# Mutating a nanobody against VapC38

The starting design is a nanobody modelled against a largely helical surface of the ribonuclease VapC38 from Mycobacterium tuberculosis.

Target sequence: MALLDVNALVALAWDSHIHHARIREWFTANATLGWATCPLTEAGFVRVSTNPKVLPSAIGIADARRVLVALRAVGGHRFLADDVSLVDDDVPLIVGYRQVTDAHLLTLARRRGVRLVTFDAGVFTLAQQRPKTPVELLTIL

Starting nanobody: QLQLVESGGGLVQAGGSMRLSCAASRNIIYGFMGWHRQAPGKQRELVAKIFLWLTNYADSVKGRFTISRDNTKNTVYLQMNSLKVEDTAVYYCAASDELTRETYWGQGTQVTVSS

Predicted starting complex, target first:
């Protein structure tokens, strides 16, 4: 079971994304073993996919929601309910605003015993904070 | 409202090839699109479907048929190779609106494979 972060979801859906080929290869090999979204990653997916300053081929809100519904219907998908608060004792030390979402998702993945899939090697730094995330629960593509 | 218009059907000899096209009336469908077929006296069956880059095929057509899409033309294609008499049917384009759960169908195009 693997939770895809926001950037991995965006890369998966949009073939114009710089990392599309990498996530597509991973997904083809791994999706049947289980892959996941959560409230935060689904909201992030819709936000990014509709923002022309982030995605040059940005689409409308209704179309982004249609894509999300269809993604959730792809085999092996599970929706993870989210019980993480950033003030919980098991959230790693956050230094800057750019780590906030990563720390949240890493904590959720650890609590659920699922892998977090990301392109950002900087998440490894968070994974080394207390409480430490086991290396098998972090996949950096 | 979404309208789907199939083209490309007709008569072909067994072993031959044919390409079907399905043009959508609006800018891009962001759900599953696909092809179904119905032979005389049989139930309509899924042939192929596509969502983004993901494709699925009926076992009876795997390796012979290829579904693809061109989002700039709002068009989905079905390339049919190594055609068999058993592939004779009316082929229908279908698209789903994932928010409303509505399925839209084309009028159908006849494919006849002669031996």
């Amino acid at each position: 079971m693997a939770l895809l972060d926001v950037n991995a979801l965006v890369a998966l859906a949009w073939d114009s994304h710089i990392h599309h080929a990498r996530i597509r290869e991973w997904f083809t090999a791994n999706a049947t073993l289980g892959w996941a979204t959560c409230p935060l990653t689904e909201a992030g997916f819709v936000r990014v996919s509709t923002n022309p300053k982030v995605l040059p081929s940005a689409i409308g809100i209704a179309d982004a929601r249609r894509v999300l519904v269809a993604l959730r219907a792809v085999g092996g998908h599970r929706f993870l309910a989210d019980d993480v608060s950033l003030v919980d004792d098991d959230v790693p030390l956050i230094v800057g605003y750019r780590q906030v979402t990563d720390a949240h998702l890493l904590t959720l993945a650890r609590r659920r015993g699922v892998r977090l899939v990301t392109f950002d090697a900087g998440v490894f730094t968070l994974a080394q904070q207390r409480p430490k995330t086991p290396v098998e629960l972090l996949t950096i593509l | 409202q979404l309208q789907l218009v199939e083209s490309g059907g007709g008569l072909v000899q067994a072993g031959g090839s044919m390409r079907l096209s399905c043009a959508a009336s609006r800018n891009i469908i962001y759900g599953f699109m696909g092809w179904h077929r119905q032979a005389p006296g049989k139930q309509r069956e899924l042939v192929a479907k596509i969502f983004l880059w993901l494709t699925n095929y009926a076992d009876s057509v795997k390796g012979r048929f290829t579904i693809s899409r061109d989002n700039t033309k709002n068009t989905v294609y079905l390339q049919m190779n190594s055609l068999k008499v058993e592939d004779t049917a009316v082929y229908y384009c279908a698209a789903s609106d994932e928010l409303t759960r509505e399925t839209y169908w084309g009028q159908g195009t006849q494919v006849t494979v002669s031996s």

Numbering runs sequentially along each chain, without an antibody scheme. In CDR1, Y30 lies against target W14, I59, D63 and V67, and F32 against target A70. In CDR2, F51, L52 and L54 meet hydrophobic side chains, while W53 nestles among target L12, H20, R24 and F27. CDR3 gathers D97, E98 and L99 around target R66, with D97 forming a salt bridge.

All structures and changes in binding here are computed, and none has been checked by experiment. Each round mutates the parent, the best design so far.

## Round 1: I29A/G31L/E98Y

I29A/G31L/E98Y leaves predicted binding about the same, so the parent stays. E98 lies along target R66, V69 and A70, whereas the tyrosine meets target A70 and A73. L31 only grazes target R66, and position 29 has no lasting contact in either form. F51 and L54 both lose target V74, so gains and losses may cancel.

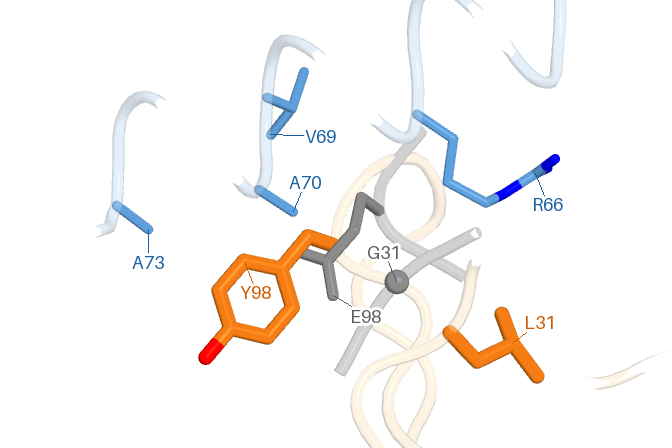
E98Y and G31L near target R66, V69, A70 and A73, with old side chains gray, new ones orange and target residues blue. Throughout, dashed lines are the polar contacts of just the one model drawn; the text goes by what most predictions agree on, which may be fewer bonds.

## Round 2: F32I/L54I/T100V

The predicted effect of F32I/L54I/T100V is neutral, and the mutations are dropped. I32 still touches target A70 and I54 still touches target V74, while position 100 stays off the interface. Exchanging one hydrophobic side chain for another appears to preserve these contacts without adding much.

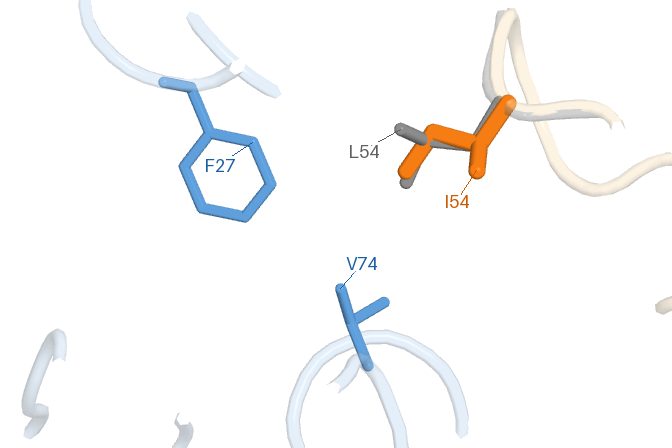
L54I beside target F27 and V74.

## Round 3: G31L/N56D/E98Y

G31L/N56D/E98Y is a better predicted binder and becomes the parent. Y98 trades the glutamate's contacts for target A73, whose small side chain can accommodate a ring. Neither L31 nor D56 steadily touches the target, but N27 gains a hydrogen bond to target D63 and I29 reaches target W14. Round 1 shares two of these mutations, so the difference presumably comes from adding D56, keeping I29, or both.

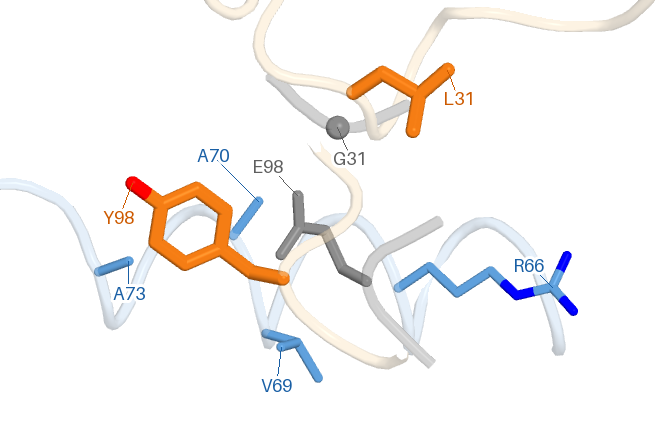
E98Y and G31L with target R66, V69, A70 and A73.

## Round 4: F32V

F32V is predicted to bind worse and is discarded. The phenylalanine rests on target A70, which the shorter valine hardly reaches. F51 also loses target V74, and L99 loses target V69. The lost hydrophobic contact seems to outweigh gains elsewhere, including a salt bridge from D97 to target R66.

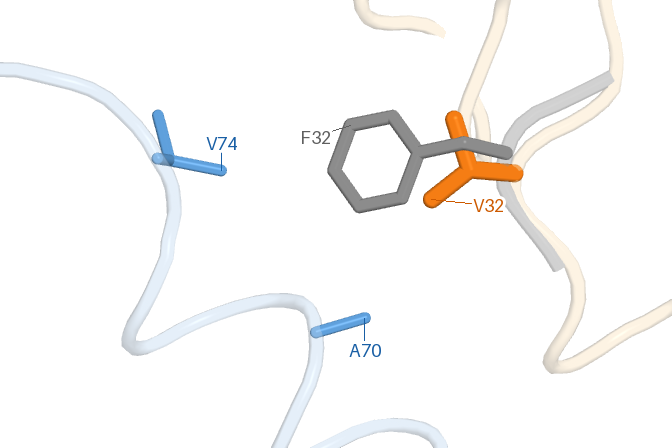
F32V beside target A70 and V74.

## Round 5: I29A/L54I/S96D

With I29A/L54I/S96D, predicted binding is weaker, and the parent is retained. A29 gives up target W14, and N27 loses its hydrogen bond. L54 covers target F27 and V74, but isoleucine, which branches closer to the backbone, merely brushes the latter. Position 96 makes no stable contact either way. Looser packing is a plausible cause, though no single mutation can be blamed.

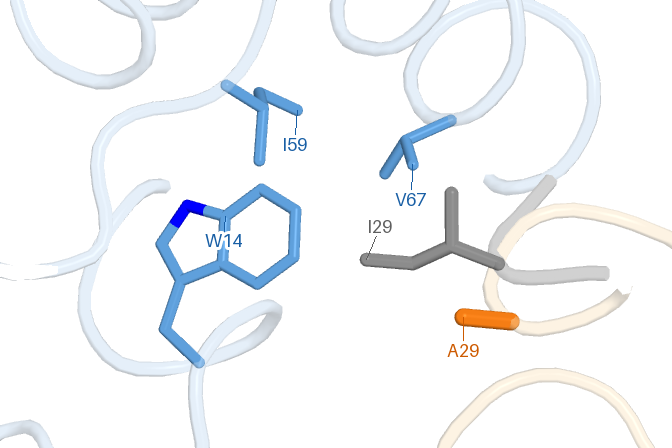
I29A with target W14, I59 and V67.

## Round 6: I29A/L31N/Y98L

I29A/L31N/Y98L is predicted to destabilize the complex and is set aside. L98 contacts target V69 and A70 instead of A73, A29 again loses target W14, and position 31 remains unengaged. The nanobody also shifts, with Y30 moving from target R66 and V67 to target W14 and I59, so the cost may be spread across the interface.

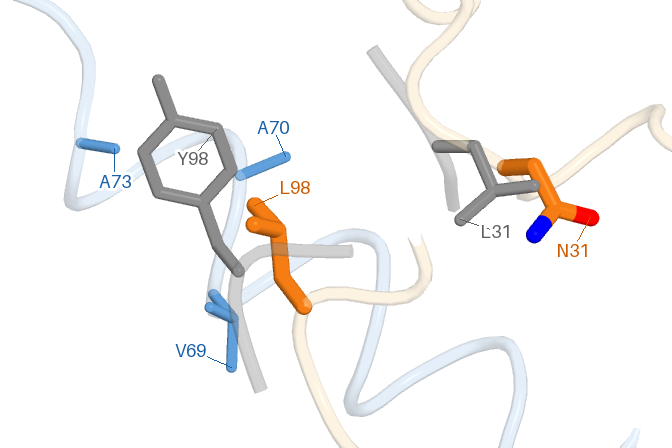
Y98L and L31N with target V69, A70 and A73.

## Round 7: I29F/L52E/W53S

I29F/L52E/W53S is a far poorer predicted binder and is rejected. It cannot be placed reliably on the target, so only the parent's contacts offer clues. There, W53 fills a broad site and hydrogen-bonds to the backbone of target L12, L52 touches target A13, and I29 touches target W14. Serine would probably leave the tryptophan's site mostly empty, while glutamate would put charge against a nonpolar spot.

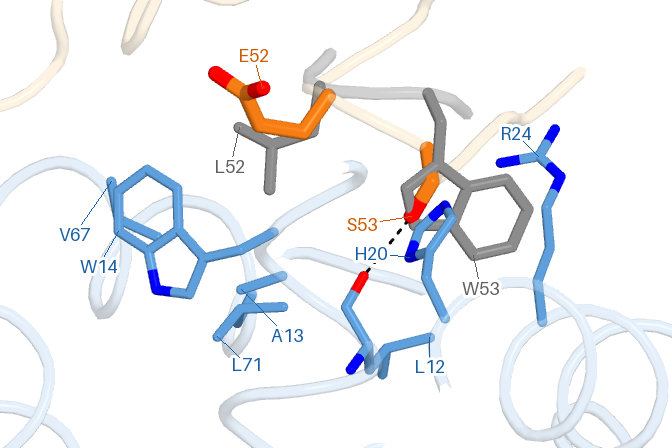
W53S and L52E with target residues including L12, A13, H20 and R24.

## Round 8: Y30E/L52I/L99D

The predicted effect of Y30E/L52I/L99D is strongly negative, so the parent stands. Again, no dependable binding geometry emerges. In the parent, Y30 leans on target R66 and V67, L52 on target A13, and L99 on target R66 and V69. Acids might seem suited to an arginine's neighborhood, but here they probably sacrifice packing against its aliphatic stem and the nearby valines.

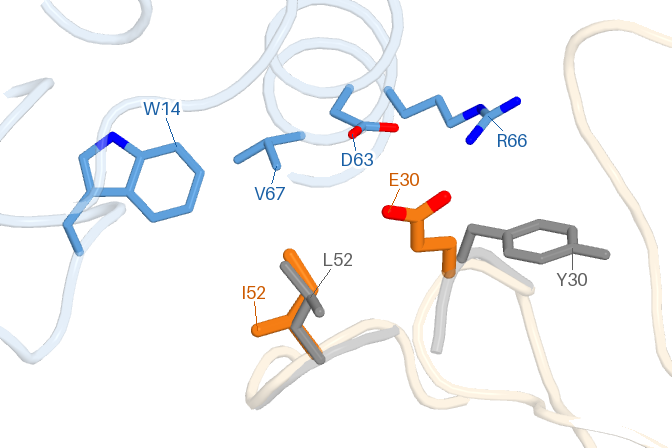
Y30E and L52I, with the old binder laid onto the new pose, near target W14, D63, R66 and V67.

## Round 9: I29A/F32V/M33V

I29A/F32V/M33V is predicted to stabilize the complex, and all three mutations carry forward. A29 releases target W14 and V32 scarcely meets target A70, but Y30 picks up target W14 and I59, and L31 settles against target R66. Position 33 has no persistent target contact before or after. Since F32V alone is unfavorable, the combination may reshape CDR1 in a way that accommodates the valine.

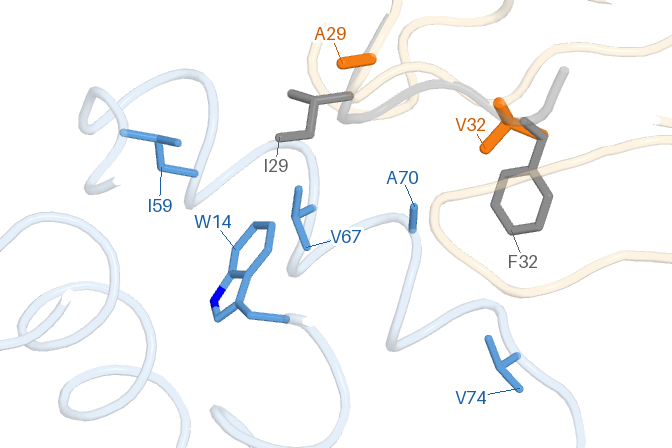
I29A and F32V with target W14, I59, V67, A70 and V74.

## Round 10: L99W

L99W makes predicted binding much weaker and is not kept. Tryptophan retains the leucine's contacts with target R65 and R66 and adds target V69. However, Y98 loses target V69 and A70, and L31 loses target R66. The bulky ring seems to gain its place at its neighbors' expense.

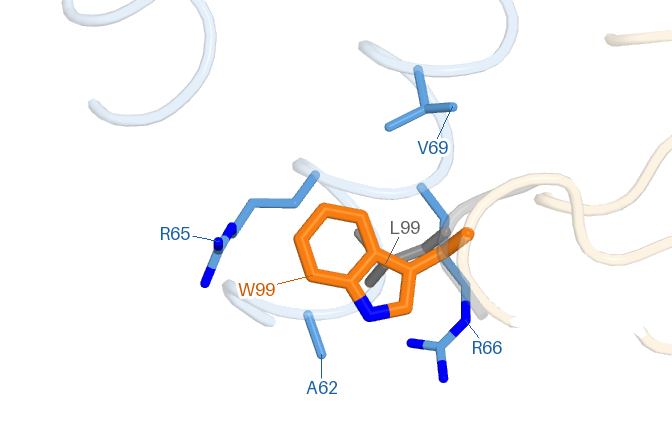
L99W among target A62, R65, R66 and V69.

## Round 11: V32F/Y98E/T100V

V32F/Y98E/T100V is predicted to bind far worse, leaving the parent in place. F32 regains target A70, but where Y98 spans target V69, A70 and A73, glutamate keeps only the first. L99 also loses target R65, and position 100 remains out of contact. Replacing a ring with a charge on this nonpolar patch is a likely contributor.

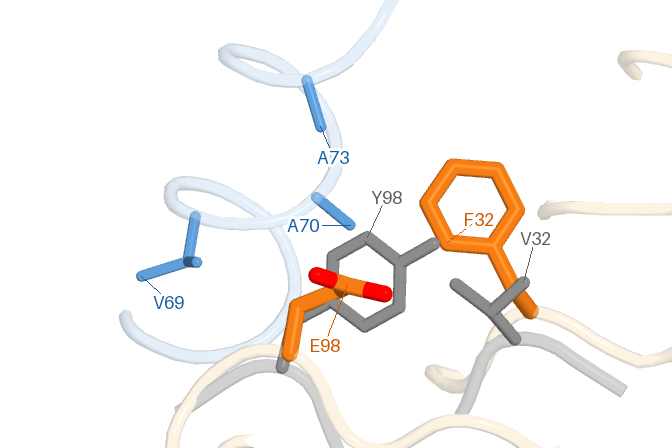
Y98E and V32F with target V69, A70 and A73.

## Round 12: S96D

S96D gives stronger predicted binding and joins the parent. Neither serine nor aspartate holds a contact with the target, and nothing changes elsewhere, so the contacts do not explain the gain. The same mutation is part of the unfavorable set in round 5, showing that a group's outcome need not apply to each member.

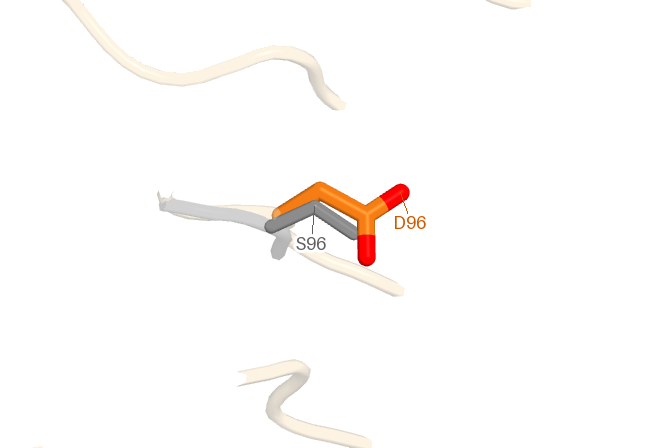
S96D, with no target residue close enough to be drawn.

## Round 13: L52I/W53Y/D97K

L52I/W53Y/D97K is predicted to destabilize the complex severely and is discarded. Its placement is too uncertain to assign contacts. Tyrosine may not reproduce the fit or hydrogen bond of W53, and lysine replaces the salt-bridge partner of target R66 with a like charge. Any effect of L52I near target A13 cannot be separated from these.

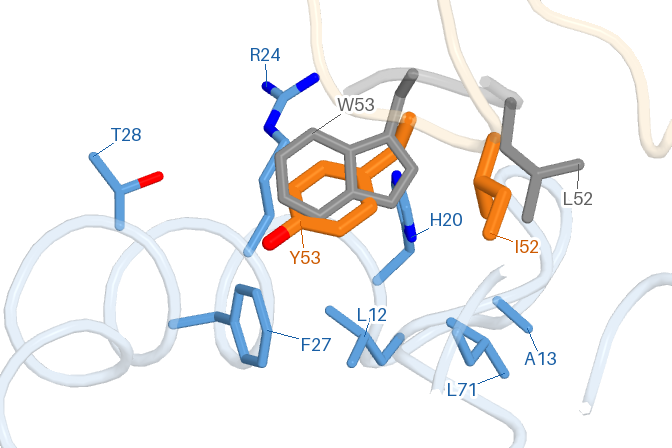
W53Y and L52I with target residues including L12, A13, H20, R24 and F27.

## Round 14: L54I/Y98E/T100I

L54I/Y98E/T100I is a poorer predicted binder, and the parent is kept. L54 sits against target F27, whereas I54 only skims target F27 and V74. E98 keeps target V69 and A70 but loses A73, and position 100 still finds no partner. Thinner hydrophobic coverage at both sites may explain the decline.

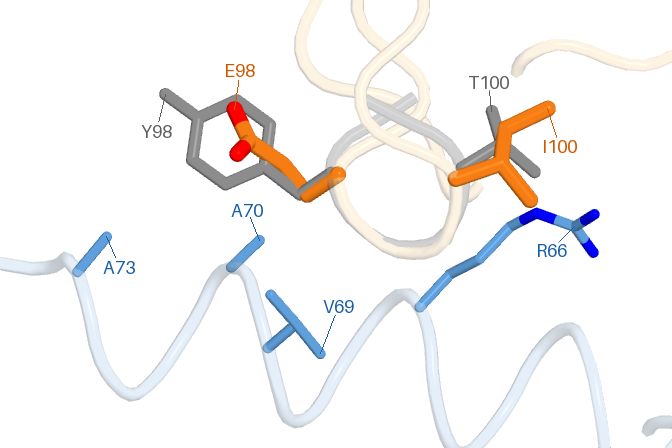
Y98E and T100I with target R66, V69, A70 and A73.

## The final design

The best design comes from round 12. It carries I29A/G31L/F32V/M33V/N56D/S96D/E98Y and is predicted to bind far better than the start, with a confidently modelled interface.

Final nanobody: QLQLVESGGGLVQAGGSMRLSCAASRNIAYLVVGWHRQAPGKQRELVAKIFLWLTDYADSVKGRFTISRDNTKNTVYLQMNSLKVEDTAVYYCAADDYLTRETYWGQGTQVTVSS

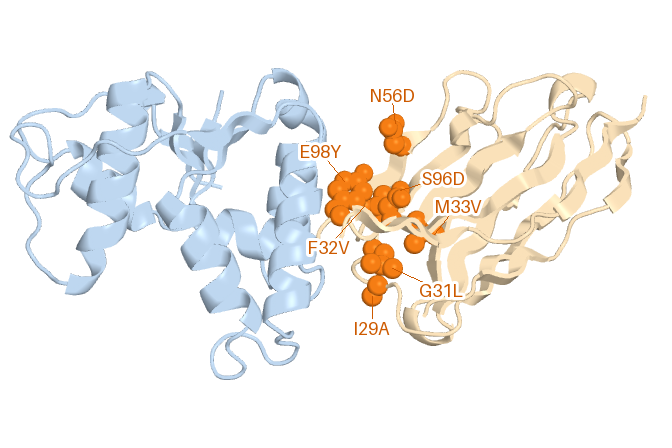
The final complex, with the target pale blue, the binder pale orange and side chains that differ from the start as orange spheres.

## What this target wants

The predictions favor a mostly hydrophobic interface built around aromatic side chains. W53 fills the site at target L12, H20, R24 and F27 and supplies a hydrogen bond to the backbone. Y30 covers target W14, I59, D63 and V67, F51 meets target V67, A70 and L71, and Y98 spans target V69, A70 and A73. Leucines at 31, 52, 54 and 99 complete the packing, while acidic D97 pairs with target R66. Aspartate is also favored at 96, without direct contact.

The predictions argue against tryptophan at 99, and favor valine at 32 only alongside I29A/M33V. Less directly, because these mutations come in groups, they discourage replacing W53, reversing the charge at 97, or putting acids at positions 30, 52, 98 and 99.